User: The target is an Arm DNA-binding domain-containing protein from Pseudomonadota.

Target sequence: MPLTNVEIKSAQPREKEYVMSDGAGLVVLIKPGGAKLWRYRYSMNGKKQKLSLGSYPEISLAQARVRAADARAKLAQGISPVRLS

Starting nanobody sequence: QVQLQESGGGLVQAGGSLRLSCAASGSISRIIEAGWYRQAPGKQRELVAAINDGGRTRYANSVKGRFTISRDNAANTVYLQMNSLKPEDTAVYYCNVHVELRPYISEDYWGQGTQVTVSS

A model of the two together, with the target as the first chain:
């Protein structure tokens, strides 16, 4: 199920970090200190990879989805998303 | 490249104190969140303390009142003051930082670990 802004805003930190998934590789990582970090998870060359997409709320859910879609498009072309600068 | 240098571990008698330091070097705009974790032999790594960029802290119940996490933003350094140490605090302690490298770019780093051994 895709995330909502309410779910992300209300997410409380726990003793262990955890993820909430938006789908298609996009997650938000909730760290014990309260930071909420966007990540795009993917596989390339048989290896699992993670791309940092910024922090909530500076990067909104809508903006995180755009960044994840851009990374996904590059991956579909055989281009590594971590070389996007 | 960001590198973490942990220091301050060692052997101490029960009831004693140690102060751990974790200095982040490299091109860092700021530390968004930092934490100390520990792993004893045969156990899973567990959170000890965390501090965010606003200074809000969280502690594991087993260390509340004895340990204090703090940060020096100018030095990009995170500290863990450990008082009233107990043998059950014996573990390898790991620093974790999530740092902003440049606008909209951030990354997670772990230290190599420093041993803390508390003897009775």
């Amino acid at each position: 199920m895709p995330l909502t802004n309410v779910e992300i805003k209300s997410a409380q930190p726990r003793e262990k970090e955890y993820v909430m998934s938006d789908g298609a590789g996009l997650v938000v990582l909730i760290k014990p200190g309260g930071a909420k970090l966007w990540r795009y998870r993917y596989s390339m060359n048989g290896k699992k990879q993670k791309l940092s997409l910024g922090s909530y709320p500076e990067i909104s859910l809508a903006q995180a989805r755009v960044r994840a879609a851009d990374a996904r498009a590059k991956l579909a072309q055989g281009i590594s998303p971590v070389r996007l600068s | 490249q960001v590198q973490l240098q942990e220091s301050g571990g060692g052997l101490v008698q029960a009831g004693g104190s140690l102060r751990l330091s974790c200095a982040a070097s490299g091109s860092i705009s700021r530390i968004i969140e930092a934490g100390w974790y520990r792993q004893a032999p045969g156990k899973q790594r567990e959170l000890v303390a965390a501090i965010n960029d606003g200074g809000r802290t969280r502690y594991a119940n087993s260390v509340k009142g004895r340990f204090t996490i703090s940060r020096d933003n100018a030095a990009n350094t995170v500290y863990l003051q450990m008082n009233s140490l107990k043998p059950e605090d014996t573990a390898v302690y790991y620093c974790n930082v999530h740092v902003e490298l440049r606008p909209y770019i951030s990354e997670d780093y772990w230290g190599q670990g420093t041993q803390v051994t508390v003897s009775s």

Expert: Every structure and binding outcome here is a computational prediction, not a measurement.

User: Numbering each chain sequentially, the first design changes the binder's tyrosine 104 to leucine. This CDR3 tyrosine packs against the target's Ile59 and Arg67. What happens?

Expert: Predicted affinity is essentially unchanged, so the starting design remains the baseline. Leu104 packs against target Glu58 and Ile59 and hydrogen-bonds to Arg67 through its backbone, while binder Asn52 loses its hydrogen bond to target Gly33. The gains and losses may offset each other.

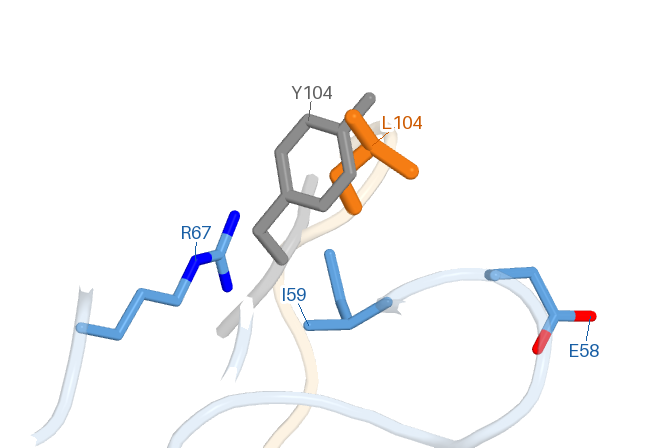
Tyrosine 104 to leucine near Glu58, Ile59 and Arg67, with the old side chain gray, the new one orange and target residues blue. Only one of the repeated predictions is pictured each time, with dashes for its possible hydrogen bonds; the description keeps to bonds found in a majority of the models.

User: What about isoleucine 32 to methionine, arginine 56 to lysine and asparagine 96 to aspartate? Ile32 grazes target Ala35 and Ser55, Arg56 has no consistent contact, and Asn96 hydrogen-bonds to target Lys31.

Expert: Predicted affinity decreases sharply, and no reliable binding pose emerges. Aspartate might seem suited to a lysine partner, but its effect cannot be separated from the other edits.

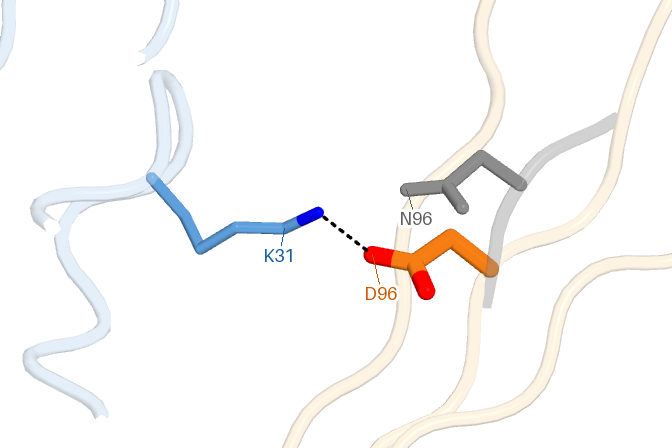
Asparagine 96 to aspartate beside target Lys31.

User: And glutamate 33 to methionine? This CDR1 glutamate rests against target Lys31, Gly33 and Ala35 and hydrogen-bonds to the backbone of Gly33, Gly34 and Ala35.

Expert: This edit alone is predicted to impair binding severely, leaving no dependable pose. Methionine lacks the carboxylate that accepts hydrogen bonds from backbone amides, so it probably removes an anchor.

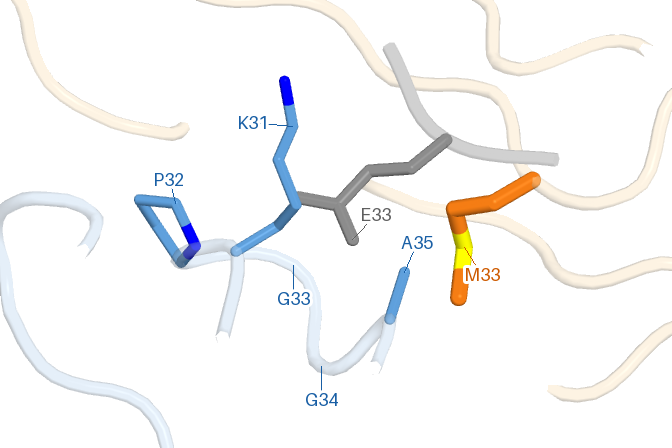
Glutamate 33 to methionine beside the target stretch from Lys31 to Ala35.

User: Next come alanine 50 to serine and asparagine 96 to phenylalanine. Ala50 sits against target Pro32, and Asn96 hydrogen-bonds to target Lys31.

Expert: The modelled interaction gets much weaker, and the binder cannot be placed with confidence. Serine adds polarity at a nonpolar contact, while phenylalanine replaces a hydrogen-bonding group with bulk. Either could be responsible.

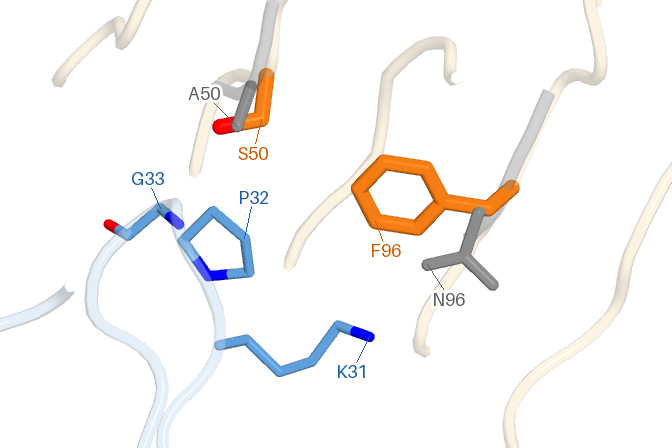
Alanine 50 to serine and asparagine 96 to phenylalanine, overlaid on the baseline pose near target Lys31, Pro32 and Gly33.

User: How about arginine 102 to lysine with serine 106 to aspartate? Arg102 brushes target Ser85, and the backbone of Ser106 hydrogen-bonds to target Ser52.

Expert: Predicted affinity increases, making this the baseline. Asp106 forms a salt bridge with target Arg39 and a hydrogen bond with Ser52, while Lys102 has no lasting contact. Binder His98 gains a hydrogen bond to Arg39, though binder Asp108 loses its salt bridge there, and binder Arg30 loses its bridge to target Glu58. The new charge pair plausibly helps, but neither edit is tested alone.

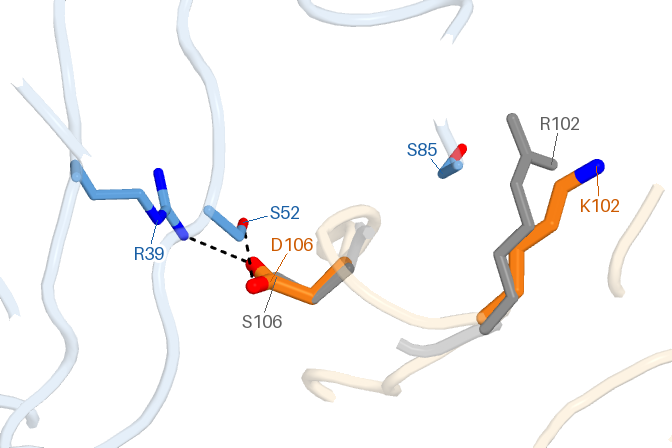
Serine 106 to aspartate and arginine 102 to lysine near target Arg39, Ser52 and Ser85, with the old binder overlaid on the new pose.

User: What about arginine 30 to glutamate with glutamate 33 to aspartate? Arg30 now just skims target Ser55, while Glu33 holds the target's Gly33 to Ala35 backbone.

Expert: The pair is predicted to impair binding greatly, and no trustworthy pose is found. Glu30 might repel target Glu58, the arginine's earlier partner, but this design cannot distinguish that from an effect of shortening residue 33.

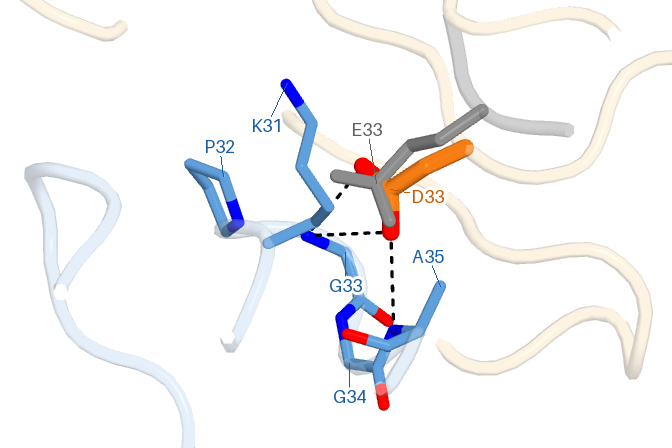
Glutamate 33 to aspartate beside target residues Lys31 through Ala35.

User: In CDR2, what of arginine 56 to serine and arginine 58 to asparagine? Arg56 leans on target Pro13. Arg58 hydrogen-bonds to Pro13's backbone and packs against target Arg14 and Pro32.

Expert: The modelled interaction gets stronger, and both edits enter the baseline. Asn58 hydrogen-bonds to the backbone of target Arg14 and Pro32, while Ser56 only grazes target Gly33. A compact amide may fit between these loops better, and shedding positive charge near Arg14 may also help.

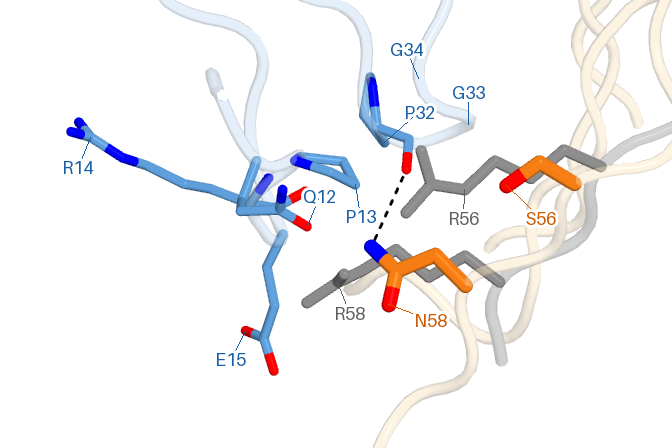
Arginine 58 to asparagine and arginine 56 to serine near target Pro13, Arg14, Pro32 and Gly33.

User: And isoleucine 32 to tyrosine? The isoleucine now packs against target Leu37.

Expert: Predicted affinity increases, so Tyr32 joins the baseline. It keeps the Leu37 contact and also reaches target Ser55, probably because its ring covers more surface. Binder Arg30 regains its salt bridge to target Glu58, and binder Asn52 settles against target Gly34 and Ala35, although binder Tyr104 loses hold of target Arg67.

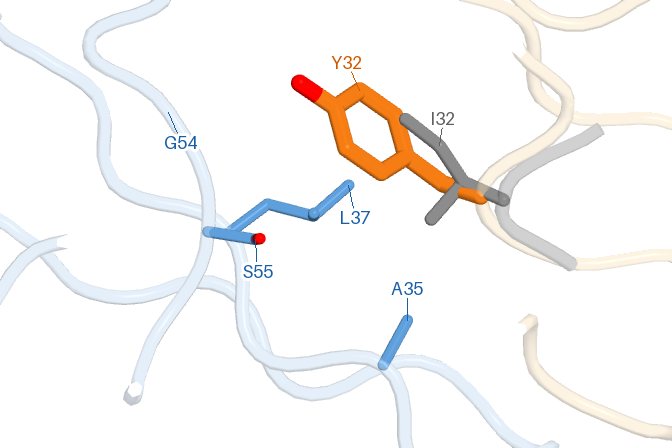
Isoleucine 32 to tyrosine near target Ala35, Leu37, Gly54 and Ser55.

User: Next are glutamate 33 to aspartate, glutamate 100 to aspartate and tyrosine 104 to histidine. Glu33 still grips the target's Gly33 to Ala35 backbone, and Glu100 has no stable contact. Tyr104 now packs against target Leu51 and pairs backbone to backbone with Ser52.

Expert: Together they are predicted to improve binding, and all are carried forward. Asp33 preserves the glutamate's contacts, Asp100 stays uninvolved, and His104 keeps the tyrosine's contacts while adding hydrogen bonds to target Ser52. Binder Asn52 gains a backbone hydrogen bond with target Gly33, and binder Glu46 no longer sits close to the like-charged target Glu15.

No single edit can be credited. Still, Asp33 is tolerated here, which points to Glu30 as the likelier problem in the earlier pair.

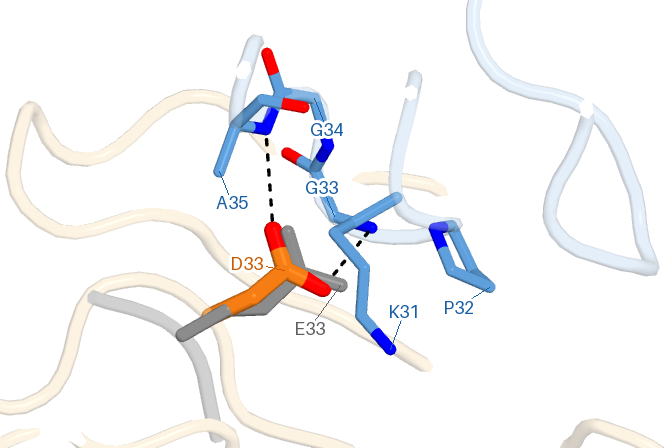
Glutamate 33 to aspartate alongside target Lys31, Pro32, Gly33, Gly34 and Ala35.

User: What does alanine 50 to lysine do? The alanine still touches target Pro32.

Expert: The modelled interaction gets far weaker, with no credible pose. A long, charged side chain probably cannot fit where a methyl group meets the proline.

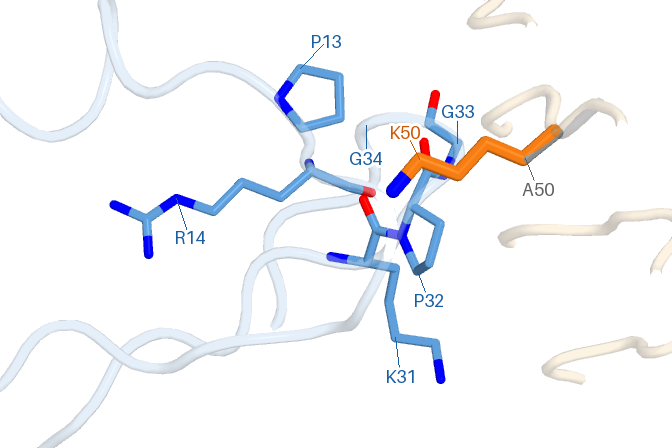
Alanine 50 to lysine, overlaid on the baseline pose near target Pro13, Arg14, Lys31 and Pro32.

User: How about tyrosine 32 to threonine with isoleucine 105 to tyrosine? Tyr32 lies against target Leu37 and Ser55, and Ile105 hardly contacts target Ser52.

Expert: Predicted affinity decreases. Thr32 only brushes target Ala35 and Leu37, Tyr105 remains marginal, and binder His104 loses a backbone hydrogen bond to target Ser52. Losing the ring's packing at position 32 is a likely cause, though it is not isolated.

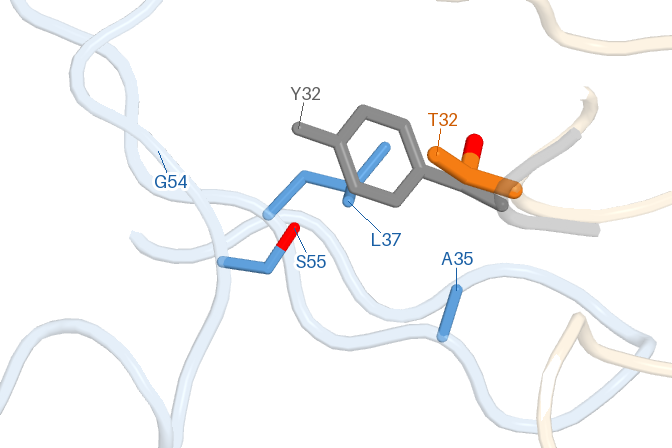
Tyrosine 32 to threonine near target Ala35, Leu37, Gly54 and Ser55.

User: And tyrosine 32 to asparagine with histidine 98 to leucine? Tyr32 covers target Leu37 and Ser55. His98 packs against target Lys31 and Leu37 and hydrogen-bonds to Arg39.

Expert: These edits are predicted to impair binding substantially, and the binder shifts position. Asn32 scarcely reaches target Ala35 and Ser55, and Leu98 retains only Leu37. The salt bridge to target Glu58 disappears, as do binder Asn52's backbone bond to target Gly33 and its packing against Gly34. Both rings may help seat the binder, and leucine cannot hydrogen-bond to Arg39.

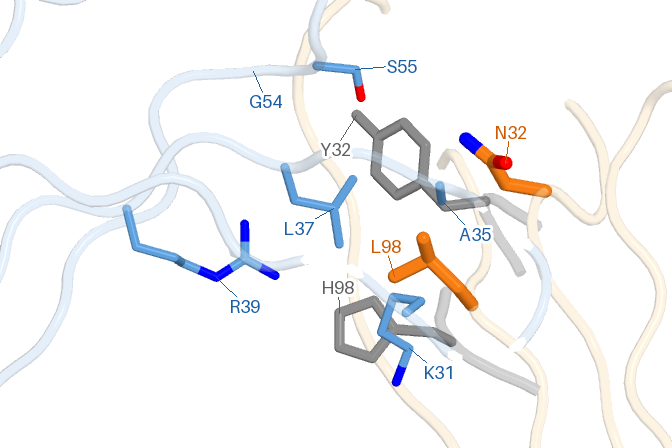
Histidine 98 to leucine and tyrosine 32 to asparagine near target Lys31, Leu37, Arg39 and Ser55.

User: What about asparagine 52 to arginine, asparagine 58 to leucine and aspartate 106 to glycine? On the target, Asn52 hugs Gly33 through Ala35, Asn58 touches Pro13 and bonds to the Arg14 and Pro32 backbone, and Asp106 engages Arg39 and Ser52.

Expert: Predicted affinity decreases steeply, and no convincing pose remains. Arginine may crowd the target's glycine-rich turn, while leucine and glycine give up polar side chains. Their separate costs are unknown.

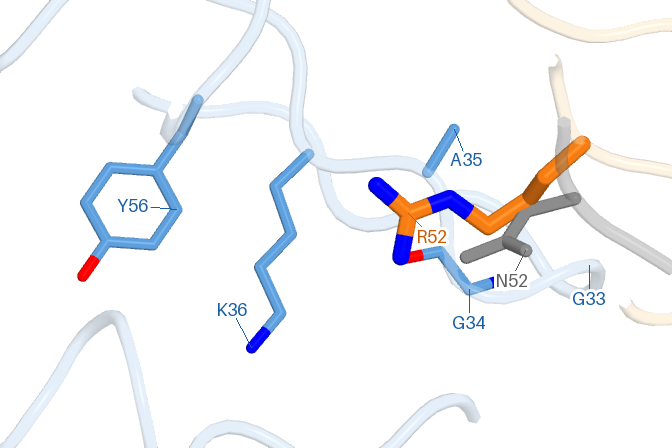
Asparagine 52 to arginine near target Gly33, Gly34, Ala35, Lys36 and Tyr56.

User: And asparagine 52 to glutamine, serine 56 to glycine and aspartate 106 to proline? Asn52 and Asp106 have those same contacts, and Ser56 skims target Gly33.

Expert: The modelled interaction gets much weaker, without a reliable pose. Proline has neither a carboxylate for target Arg39 nor a backbone hydrogen to donate, and glutamine may be too long. Any of the edits could contribute.

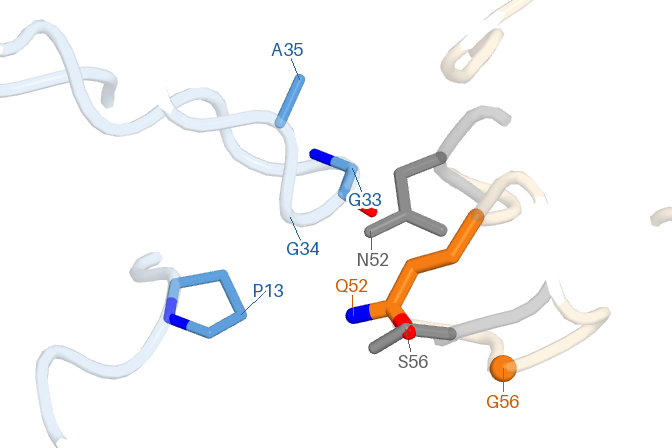
Asparagine 52 to glutamine and serine 56 to glycine near target Pro13, Gly33, Gly34 and Ala35.

User: How about serine 56 to valine with aspartate 108 to glutamate? Ser56 lightly touches target Gly33, while Asp108 forms a salt bridge with target Lys31 and lies near the like-charged Glu17.

Expert: Predicted affinity decreases. Val56 and Glu108 keep the same contacts as their predecessors, so the contacts do not explain the loss.

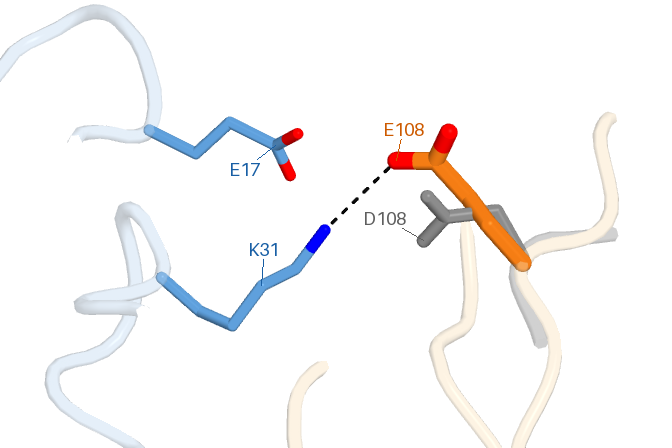
Aspartate 108 to glutamate near target Glu17 and Lys31.

User: What about asparagine 58 to aspartate with aspartate 106 to glutamate? Asn58 bonds to the backbone of target Arg14 and Pro32, and Asp106 holds target Arg39 and Ser52.

Expert: They are predicted to impair binding heavily, and the pose becomes uncertain. Unlike asparagine, aspartate cannot donate side-chain hydrogen bonds to backbone carbonyls, and glutamate may overreach at position 106. Either could account for the result.

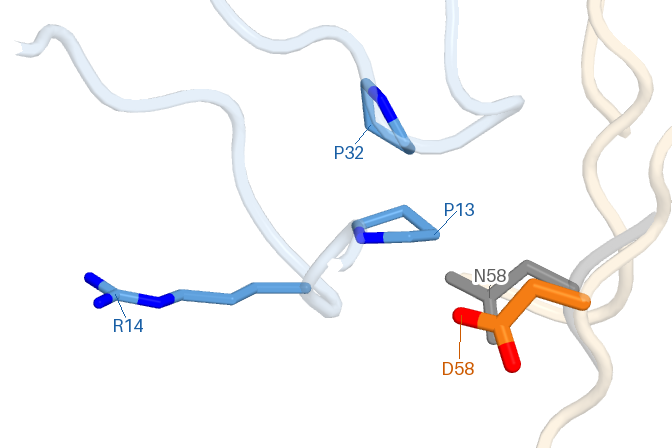
Asparagine 58 to aspartate, overlaid on the baseline pose near target Pro13, Arg14 and Pro32.

User: Which design is best overall?

Expert: The current baseline, carrying Tyr32, Asp33, Ser56, Asn58, Asp100, Lys102, His104 and Asp106. Its predicted affinity is far above the starting design's, and its interface is modelled with confidence.

Final sequence: QVQLQESGGGLVQAGGSLRLSCAASGSISRIYDAGWYRQAPGKQRELVAAINDGGSTNYANSVKGRFTISRDNAANTVYLQMNSLKPEDTAVYYCNVHVDLKPHIDEDYWGQGTQVTVSS

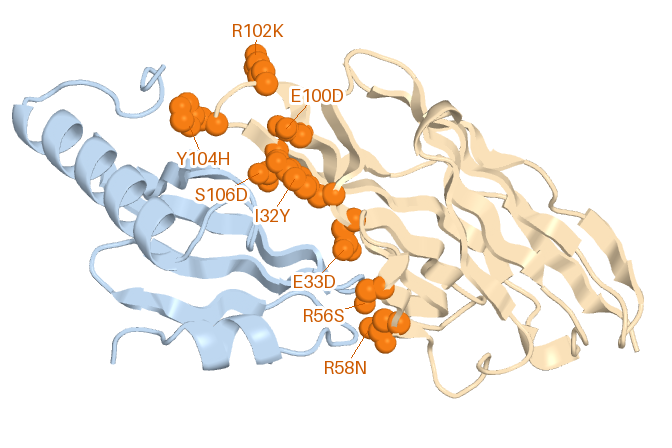
The whole final complex, with the target pale blue, the binder pale orange and side chains that differ from the start as orange spheres.

User: What does this target want from a binder?

Expert: The predictions favor a close fit around the target's Lys31 to Ala35 turn: a carboxylate at binder position 33, a small alanine at 50, and asparagines at 52 and 58. Binder Tyr32 and His98 supply rings against target Leu37. In CDR3, His104 and Asp106 hydrogen-bond to target Ser52, while Asp106 and Asp108 pair with target Arg39 and Lys31, respectively. Binder Arg30 complements target Glu58.

The clearest things to avoid are methionine at 33 and lysine at 50. With less certainty, because the edits come in combination, the predictions also disfavor small polar residues at 32, an acid at 30, replacing Asn96, and lengthening or removing the acid at 106.